# A helical minibinder against O-acetylhomoserine sulfhydrylase

The starting design is a 64-residue minibinder that lays two helices across its target, O-acetylhomoserine sulfhydrylase / O-succinylhomoserine sulfhydrylase. Every complex here is modelled, and every binding outcome is a prediction rather than a measurement.

Target: MTNSDDEIRDILLSTRRIAVVGASDRPSRPSFGVAAFLRERGYAVTPVNPGIAGLSLHGATVAANLDVAAPLDMVDVFRRSSEAGAAVDEAIRLGARSVWLQLGMVDGAAGERARAAGLRFVQDRCPVIEWRRLGLPARIGAA

Starting binder: MSRNERIEALEDRAYARAFEIIARDYDSPRARAARELLRAIEDAWDDPDISLDELDRRYREILE

Predicted starting complex, target first:
């Protein structure tokens, strides 16, 4: 199922707390720029990466896992496709409201599980691209 | 630059290029091709037998 523009807009505007799974402290990595962008828009961003847990990144301490980052509204995933399903299942277990798989990540079966559990699910998209495409405000809550 | 560093640099460049293409028009034929290539690269990383030369080739295809 493909998300409508209204659904994507609603997800982005109703979210406050985002865990970025696969966060990186290297500026050349896509997760770095996306996490920075989300922080700048006013989201409470928790970077998640066990390999750099404890470092300060984007104004937050990097969490070793999603349990440390909870409670959450959105789980934004920058892992390899083979790990996408596990990240989605963790988001379901922790009661996230939505899961977002980045560009190139597609897992329809995981999406079906998420939606059946009441979560909203986006895949193969980037919040930076959608923010600009939909003309969303400079910061969340600035209605 | 080592082979591993070269592949990592290609990955970063390829993703940046795909982002530019997709940001212009998510559903254009070129953007759909870029998204499919990103998915194919993810599948290639899941293959334990994949060579660095094959990953290099797939990343370079996005840069074209």
């Amino acid at each position: 199922m493909t998300n409508s523009d209204d659904e994507i807009r609603d997800i982005l505007l109703s979210t406050r707390r985002i865990a970025v799974v696969g966060a990186s402290d290297r500026p050349s990595r896509p997760s770095f720029g996306v996490a920075a962008f989300l922080r700048e828009r006013g989201y409470a961003v928790t970077p998640v990466n066990p390999g750099i847990a404890g470092l300060s990144l984007h104004g937050a301490t990097v969490a070793a896992n999603l349990d440390v980052a909870a409670p959450l509204d959105m789980v934004d995933v920058f892992r390899r496709s083979s790990e996408a399903g596990a990240a989605v299942d963790e988001a379901i277990r922790l009661g996230a409201r939505s899961v977002w798989l980045q560009l190139g990540m597609v897992d329809g079966a995981a999406g079906e599980r998420a939606r059946a559990a009441g979560l909203r699910f986006v895949q193969d998209r980037c919040p930076v691209i959608e923010w600009r495409r939909l003309g969303l405000p400079a910061r969340i809550g600035a209605a | 630059m080592s082979r591993n560093e070269r592949i990592e640099a290609l990955e970063d460049r390829a993703y940046a290029r795909a982002f530019e293409i997709i940001a212009r028009d998510y559903d254009s034929p070129r953007a759909r091709a870029a998204r499919e290539l990103l998915r194919a690269i993810e599948d290639a990383w899941d293959d334990p037998d994949i060579s660095l030369d094959e990953l290099d080739r797939r990343y370079r295809e996005i840069l074209e």

On the binder's first helix, Glu11 and Asp12 face the target's basic patch of Arg26, Arg29 and Arg80. Binder Tyr15 rests on target Pro30, while Phe19, Ile22 and Ala23 cover a hydrophobic surface formed by target Leu103, Cys126, Val128 and Ile129. From the following loop, Tyr26 reaches target Asp124 and Arg125.

On the second helix, Arg35 and Arg39 pair with target Asp124, and Leu38 lies against target Leu103 and Gly104. Binder Glu42, Trp45 and Asp46 meet the target segment from Arg80 to Ser82. Each step changes the parent sequence, meaning the best design so far, and is judged against it.

## Step 1: Tyr15Met

In the prediction, Tyr15Met appears to compromise binding. Methionine still touches target Pro30, but binder Phe19 slides from target Val128 and Ile129 toward Pro30 and Leu103, and binder Glu11 loses its salt bridge to target Arg80. A flexible chain may fill this space less well than a ring.

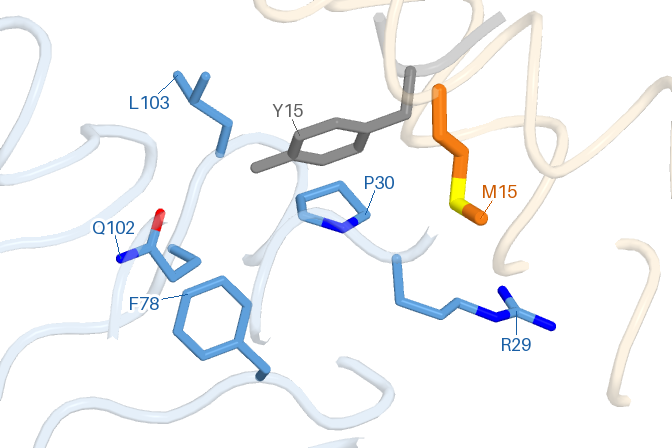
Tyr15Met, with the old side chain gray, the new one orange, and target Arg29, Pro30, Phe78, Gln102 and Leu103 blue. Throughout, dashed lines are the polar contacts of just the one model drawn; the text counts only contacts that most of the models share.

## Step 2: Tyr15Leu

With Tyr15Leu in place, the modelled binder plausibly binds worse. Leucine keeps the contact with target Pro30. Target Arg80 trades its salt bridge from binder Glu11 to Asp46, and binder Asp12 lets go of target Arg26. Hydrophobic contact with the proline alone seems insufficient.

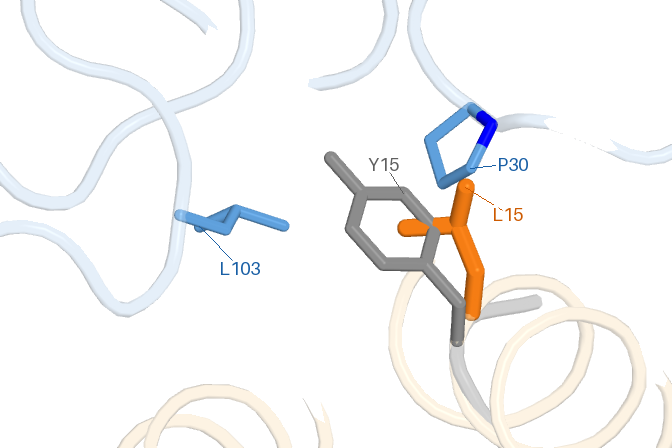
Tyr15Leu beside target Pro30 and Leu103, with the old binder laid onto the new pose.

## Step 3: Tyr26Lys

Computed binding for Tyr26Lys is far weaker. The tyrosine hydrogen-bonds to the backbone of target Asp124 and leans on target Arg125, whereas the lysine variant cannot be placed reliably. Repulsion from that arginine is a reasonable guess.

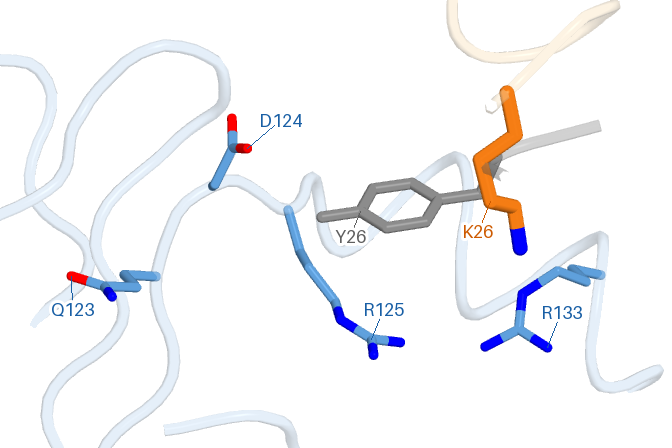
Tyr26Lys near target Gln123, Asp124, Arg125 and Arg133.

## Step 4: Leu38Ala

Introducing Leu38Ala lowers the predicted affinity. Leucine covers target Leu103 and Gly104, but alanine reaches only Leu103. Glycine leaves its backbone open to close packing, and a methyl group is probably too short to take advantage.

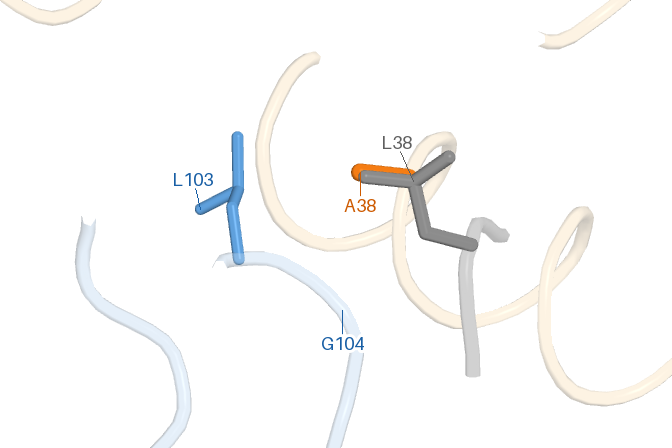
Leu38Ala opposite target Leu103 and Gly104.

## Step 5: Asp46Glu

Asp46Glu appears to weaken binding in the model. Aspartate sits against target Ser82 and hydrogen-bonds to its backbone and side chain. Glutamate keeps the side-chain bond, loses the backbone bond and leans on target Arg80. The extra methylene may carry the carboxylate past its best position.

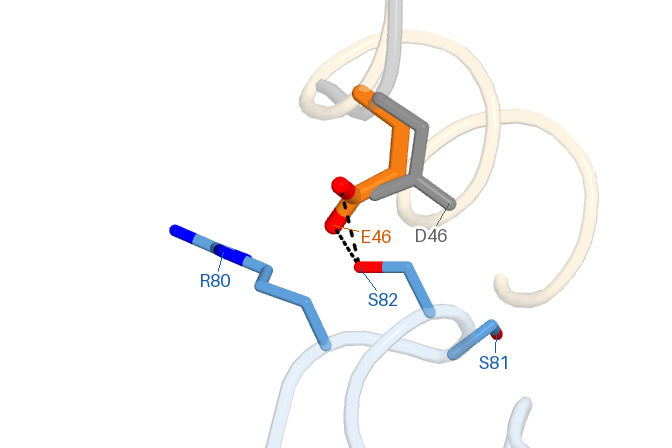
Asp46Glu beside target Arg80, Ser81 and Ser82.

## Step 6: Phe19Arg + Asp46Leu

With Phe19Arg + Asp46Leu, the binder is expected to bind far worse, and no dependable arrangement of the complex emerges. One change puts a charge where phenylalanine meets target Cys126, Val128 and Ile129. The other removes the carboxylate that bonds to target Ser82. Either could be responsible.

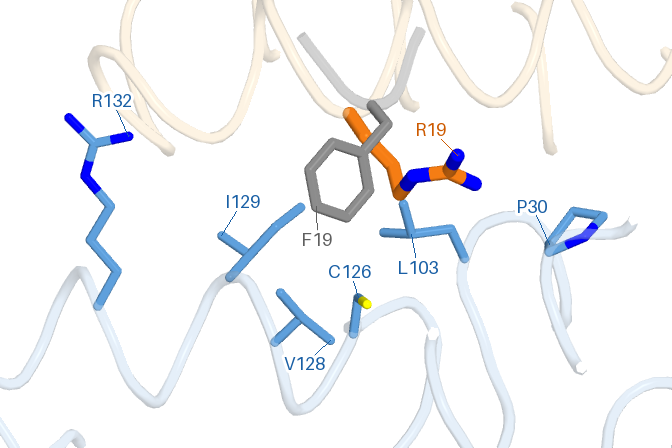
Phe19Arg among target Pro30, Leu103, Cys126, Val128, Ile129 and Arg132.

## Step 7: Ala23Ile

The calculation gives weaker binding for Ala23Ile. Alanine touches only target Ile129, and isoleucine adds target Val128 and a backbone hydrogen bond to target Arg132. However, the binder shifts, separating its Glu11 from target Arg29 and its Asp12 from target Ser28. The added bulk seems to unseat the helix.

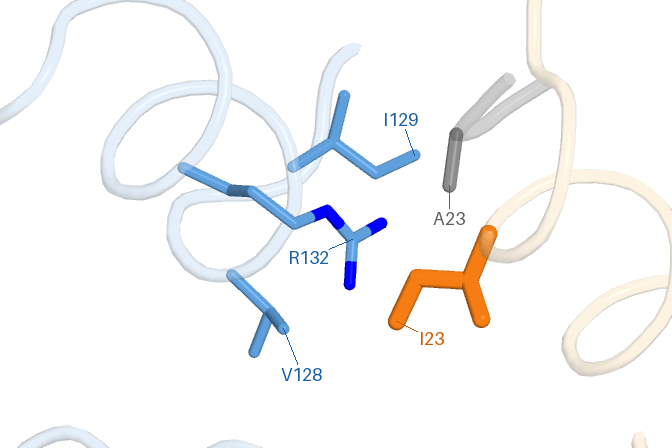
Ala23Ile against target Val128, Ile129 and Arg132.

## Step 8: Tyr15Ile

Putting Tyr15Ile into the binder reduces its predicted affinity. Contact with target Pro30 survives, but as with methionine, binder Phe19 leaves target Val128 and Ile129. Aliphatic side chains look like poor substitutes for the ring.

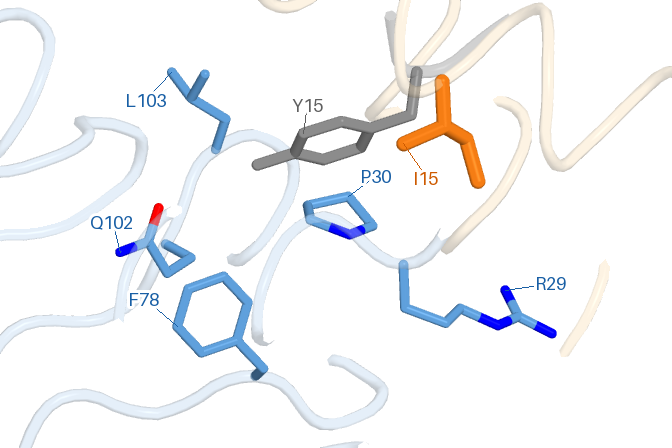
Tyr15Ile near target Arg29, Pro30, Phe78, Gln102 and Leu103.

## Step 9: Leu38Lys

As modelled, Leu38Lys appears to impair binding. Lysine lies along target Leu103 and hydrogen-bonds to its backbone, but gives up target Gly104. Binder Glu11 and Glu42 also lose their salt bridges to target Arg80. The new bond apparently cannot replace leucine's nonpolar fit.

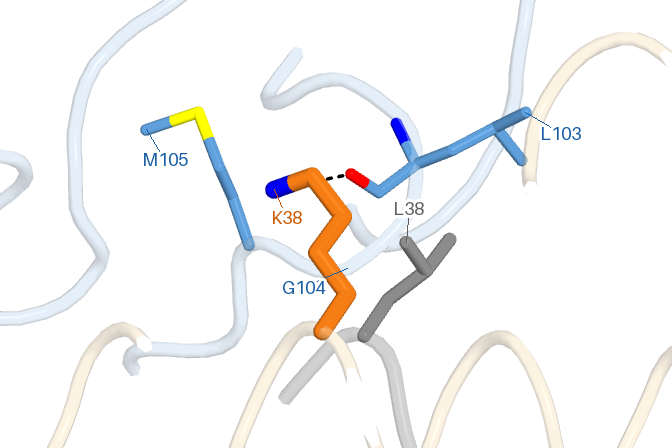
Leu38Lys beside target Leu103, Gly104 and Met105.

## Step 10: Tyr26Ala

With Tyr26Ala, predicted binding is about the same, and the parent sequence stays. Alanine makes no lasting contact, so the interactions with target Asp124 and Arg125 seem dispensable or offset by rearrangements elsewhere. Lysine's penalty therefore probably comes from what it adds, more than from the missing ring.

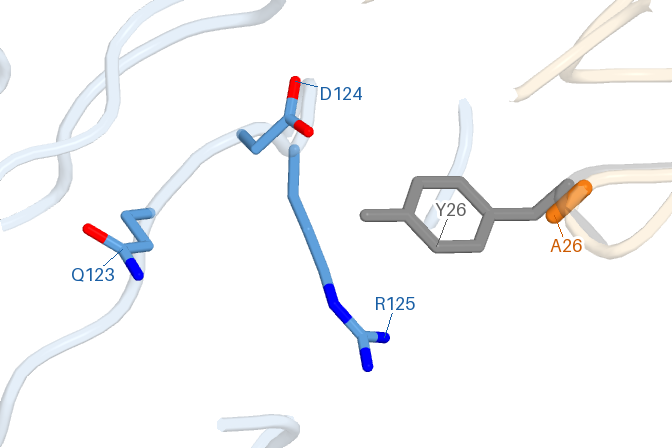
Tyr26Ala near target Gln123, Asp124 and Arg125.

## Step 11: Leu38Asn

Computed binding for Leu38Asn is far weaker, with no trustworthy placement of the binder. Asparagine is close to leucine in size but would offer a polar amide to target Leu103 and Gly104. Together with alanine and lysine, it suggests that this site needs both reach and nonpolar character.

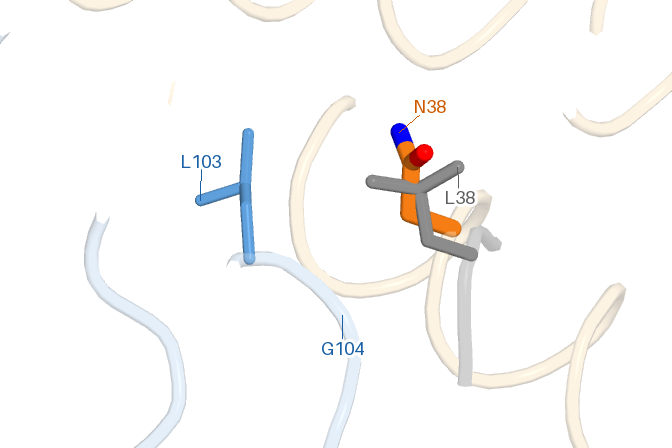
Leu38Asn with target Leu103 and Gly104.

## Step 12: Glu8Leu

Introducing Glu8Leu raises the predicted affinity, and the change enters the parent sequence. Glutamate only grazes target Arg26 and Arg29, whereas leucine settles against Arg29. Arginine has a hydrocarbon stem as well as a charge, and packing there may outweigh the salt bridges lost from binder Glu11 to target Arg80 and binder Asp12 to target Arg26.

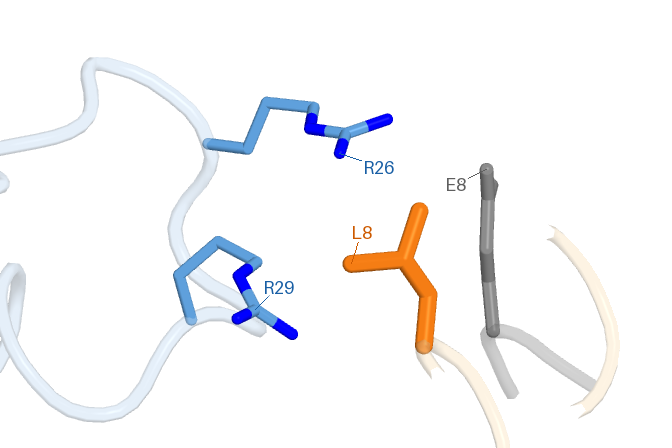
Glu8Leu beside target Arg26 and Arg29.

## Step 13: Ala23Val

In the prediction, Ala23Val appears to compromise binding severely. Valine still meets target Ile129, but binder Phe19 loses target Cys126, and binder Asp12 loses contacts with target Ser28 and Arg29. As with isoleucine, a branched side chain may crowd the helix, though the contacts do not explain so large a penalty.

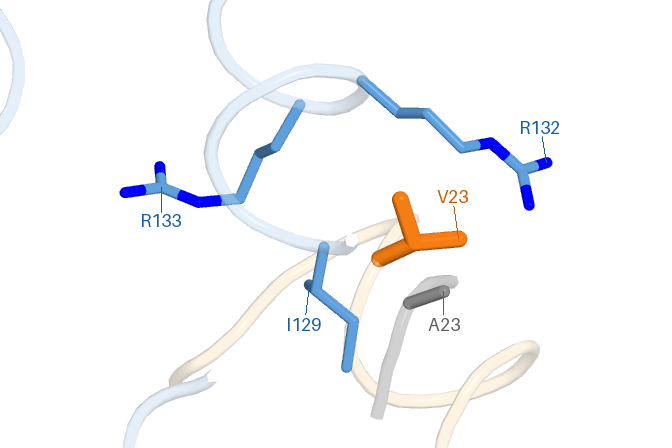
Ala23Val near target Ile129, Arg132 and Arg133.

## Step 14: Glu11Asp + Asp12Tyr

With Glu11Asp + Asp12Tyr, the binder is expected to bind much worse. Asp11 retains the salt bridge to target Arg29. Tyr12 merely rests on target Ser28, without aspartate's hydrogen bond to it or salt bridge to target Arg29. That lost acid is the likelier cause, but neither change is tested alone.

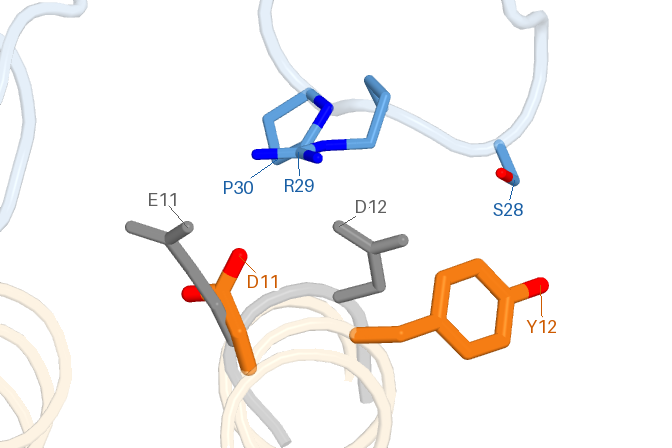
Glu11Asp + Asp12Tyr facing target Ser28, Arg29 and Pro30.

## Step 15: Asp12Glu + Glu42Tyr

The calculation gives tighter binding for Asp12Glu + Glu42Tyr, and both are carried forward. Glu12 keeps aspartate's contacts with target Ser28 and Arg29 and also reaches target Arg26. Glu42 by now only brushes target Arg79 to Ser81, whereas Tyr42 lies on target Gly104 and Met105 and hydrogen-bonds to the Leu103 backbone. Binder Tyr26 also moves toward target Ile129 and Glu130. Both changes make chemical sense, and the credit cannot be divided.

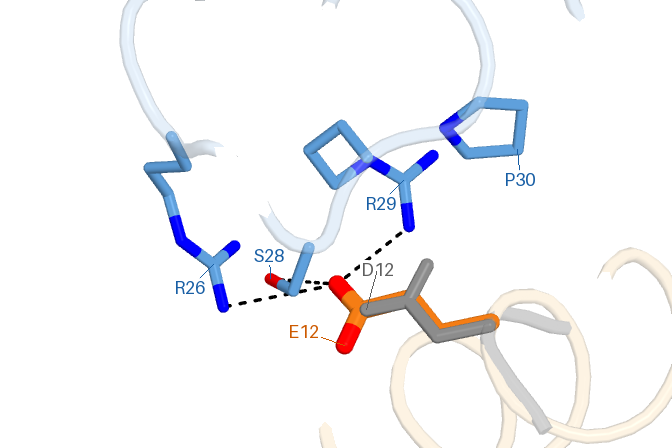
Asp12Glu with target Arg26, Ser28, Arg29 and Pro30.

## Step 16: Tyr15Trp

Introducing Tyr15Trp leaves the predicted affinity about level, so tyrosine stays. Tryptophan keeps target Pro30 and Leu103 and spreads onto Val34 and Cys126, but touches target Gln102 without tyrosine's hydrogen bond. Binder Tyr42 also loses its bond to target Leu103. Broader packing may just balance these polar losses.

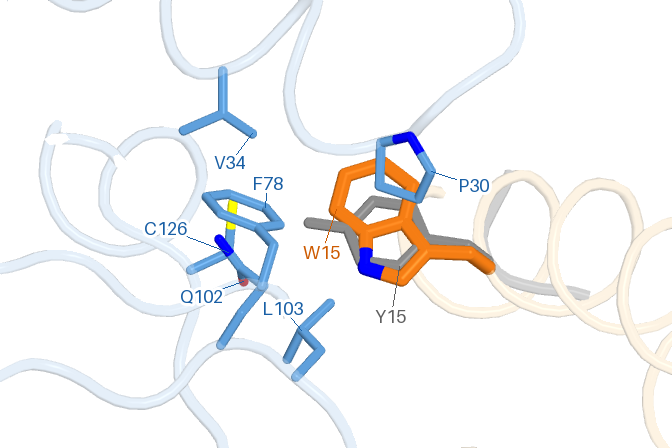
Tyr15Trp among target Pro30, Val34, Phe78, Gln102, Leu103 and Cys126.

## Step 17: Arg35Asn + Arg39Met

Arg35Asn + Arg39Met appears to weaken modelled binding greatly. Asn35 replaces a salt bridge and packing against target Asp124 with a hydrogen bond. Met39 keeps target Val106 and adds Gly104 and Asp124. Removing both positive charges near that aspartate plausibly costs more than the packing returns, though their separate effects are unknown.

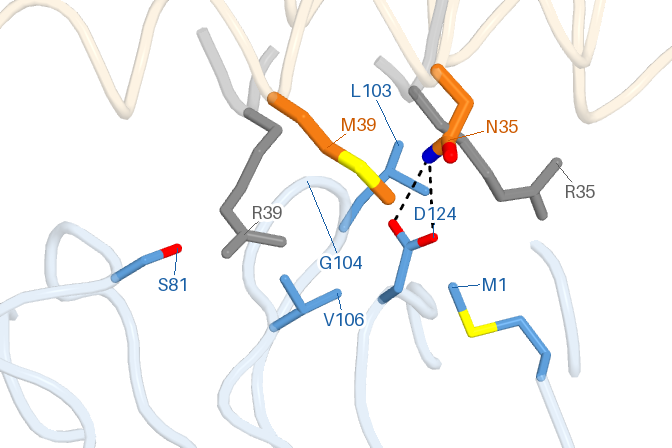
Arg35Asn + Arg39Met near target Leu103, Gly104, Val106 and Asp124.

## Step 18: Ile22Val

With Ile22Val, the modelled binder plausibly binds better, and this becomes the parent sequence. Valine touches target Leu103 and Ile129 just as isoleucine does. Binder Tyr26 returns from target Ile129 and Glu130 to hydrogen-bond with Asp124. The smaller side chain may ease crowding, but its own contacts do not explain the gain.

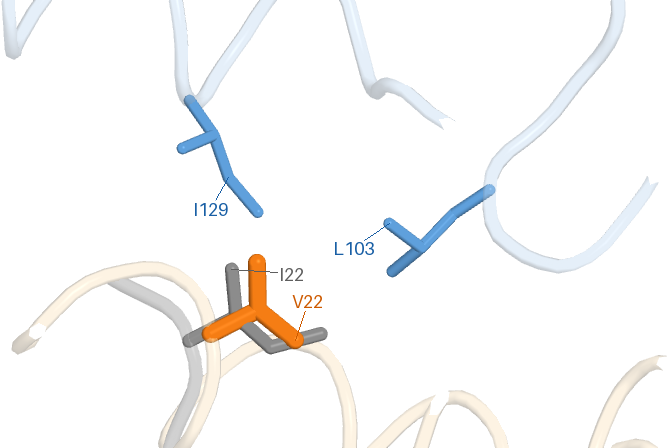
Ile22Val against target Leu103 and Ile129.

## Step 19: Tyr15Thr

Computed binding for Tyr15Thr is weaker, so tyrosine is retained. Threonine touches target Pro30 but no longer Leu103, and binder Tyr42 loses hydrogen bonds to target Ser81 and Gln102. This again fits a preference for a broad aromatic side chain.

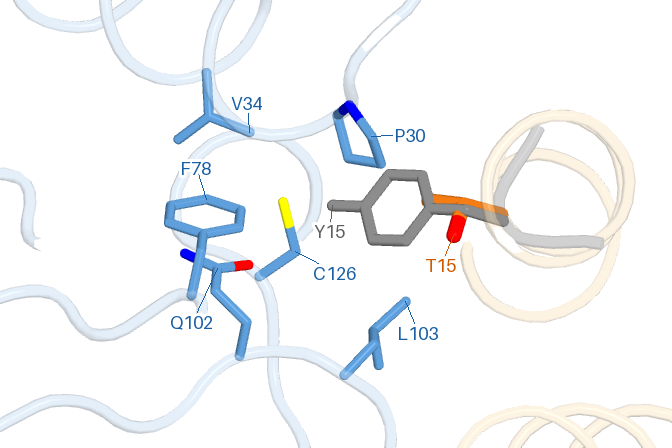
Tyr15Thr among target Pro30, Val34, Phe78, Gln102, Leu103 and Cys126.

## Glu8Leu + Asp12Glu + Ile22Val + Glu42Tyr

The best design of the series carries Glu8Leu + Asp12Glu + Ile22Val + Glu42Tyr. It is predicted to bind far better than the start, and its interface is modelled with confidence.

Final binder: MSRNERILALEERAYARAFEIVARDYDSPRARAARELLRAIYDAWDDPDISLDELDRRYREILE

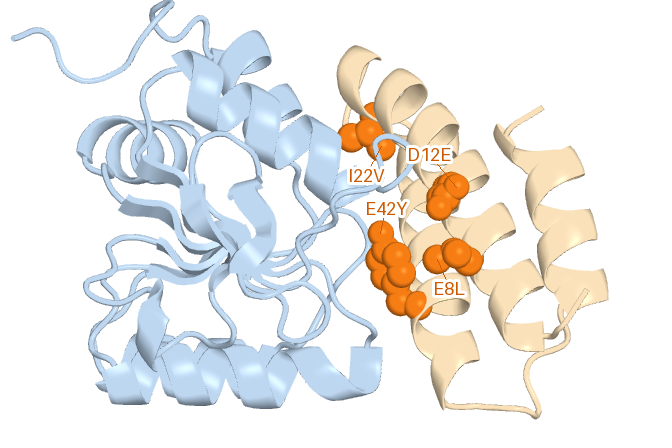
The whole final complex, with the target pale blue, the binder pale orange and the side chains that differ from the start as orange spheres.

## What this target wants from a binder

The predictions favor a closely fitted nonpolar center over target Pro30, Leu103, Gly104 and Ile129. On the binder, that means an aromatic ring at 15, valine over isoleucine at 22, alanine at 23 and leucine at 38. Binder Phe19 belongs to this center too, although it is only changed as part of a pair.

Around it, they favor leucine at 8 and acids at 11 and 12 facing the target's Arg26 to Arg29 loop, arginines at 35 and 39 near target Asp124 and Val106, tyrosine at 42 along target Gln102 to Met105, and aspartate at 46 against target Ser82. The evidence for binder positions 11, 12, 35, 39 and 42 comes only from paired changes.

The models disfavor nonaromatic residues at binder position 15, branched bulk at 23, small or polar residues at 38 and a longer acid at 46. Position 26 tolerates alanine but not lysine. Paired changes that strip the charge facing target Arg29 or Asp124 also fare badly, even when they offer nonpolar contact in return.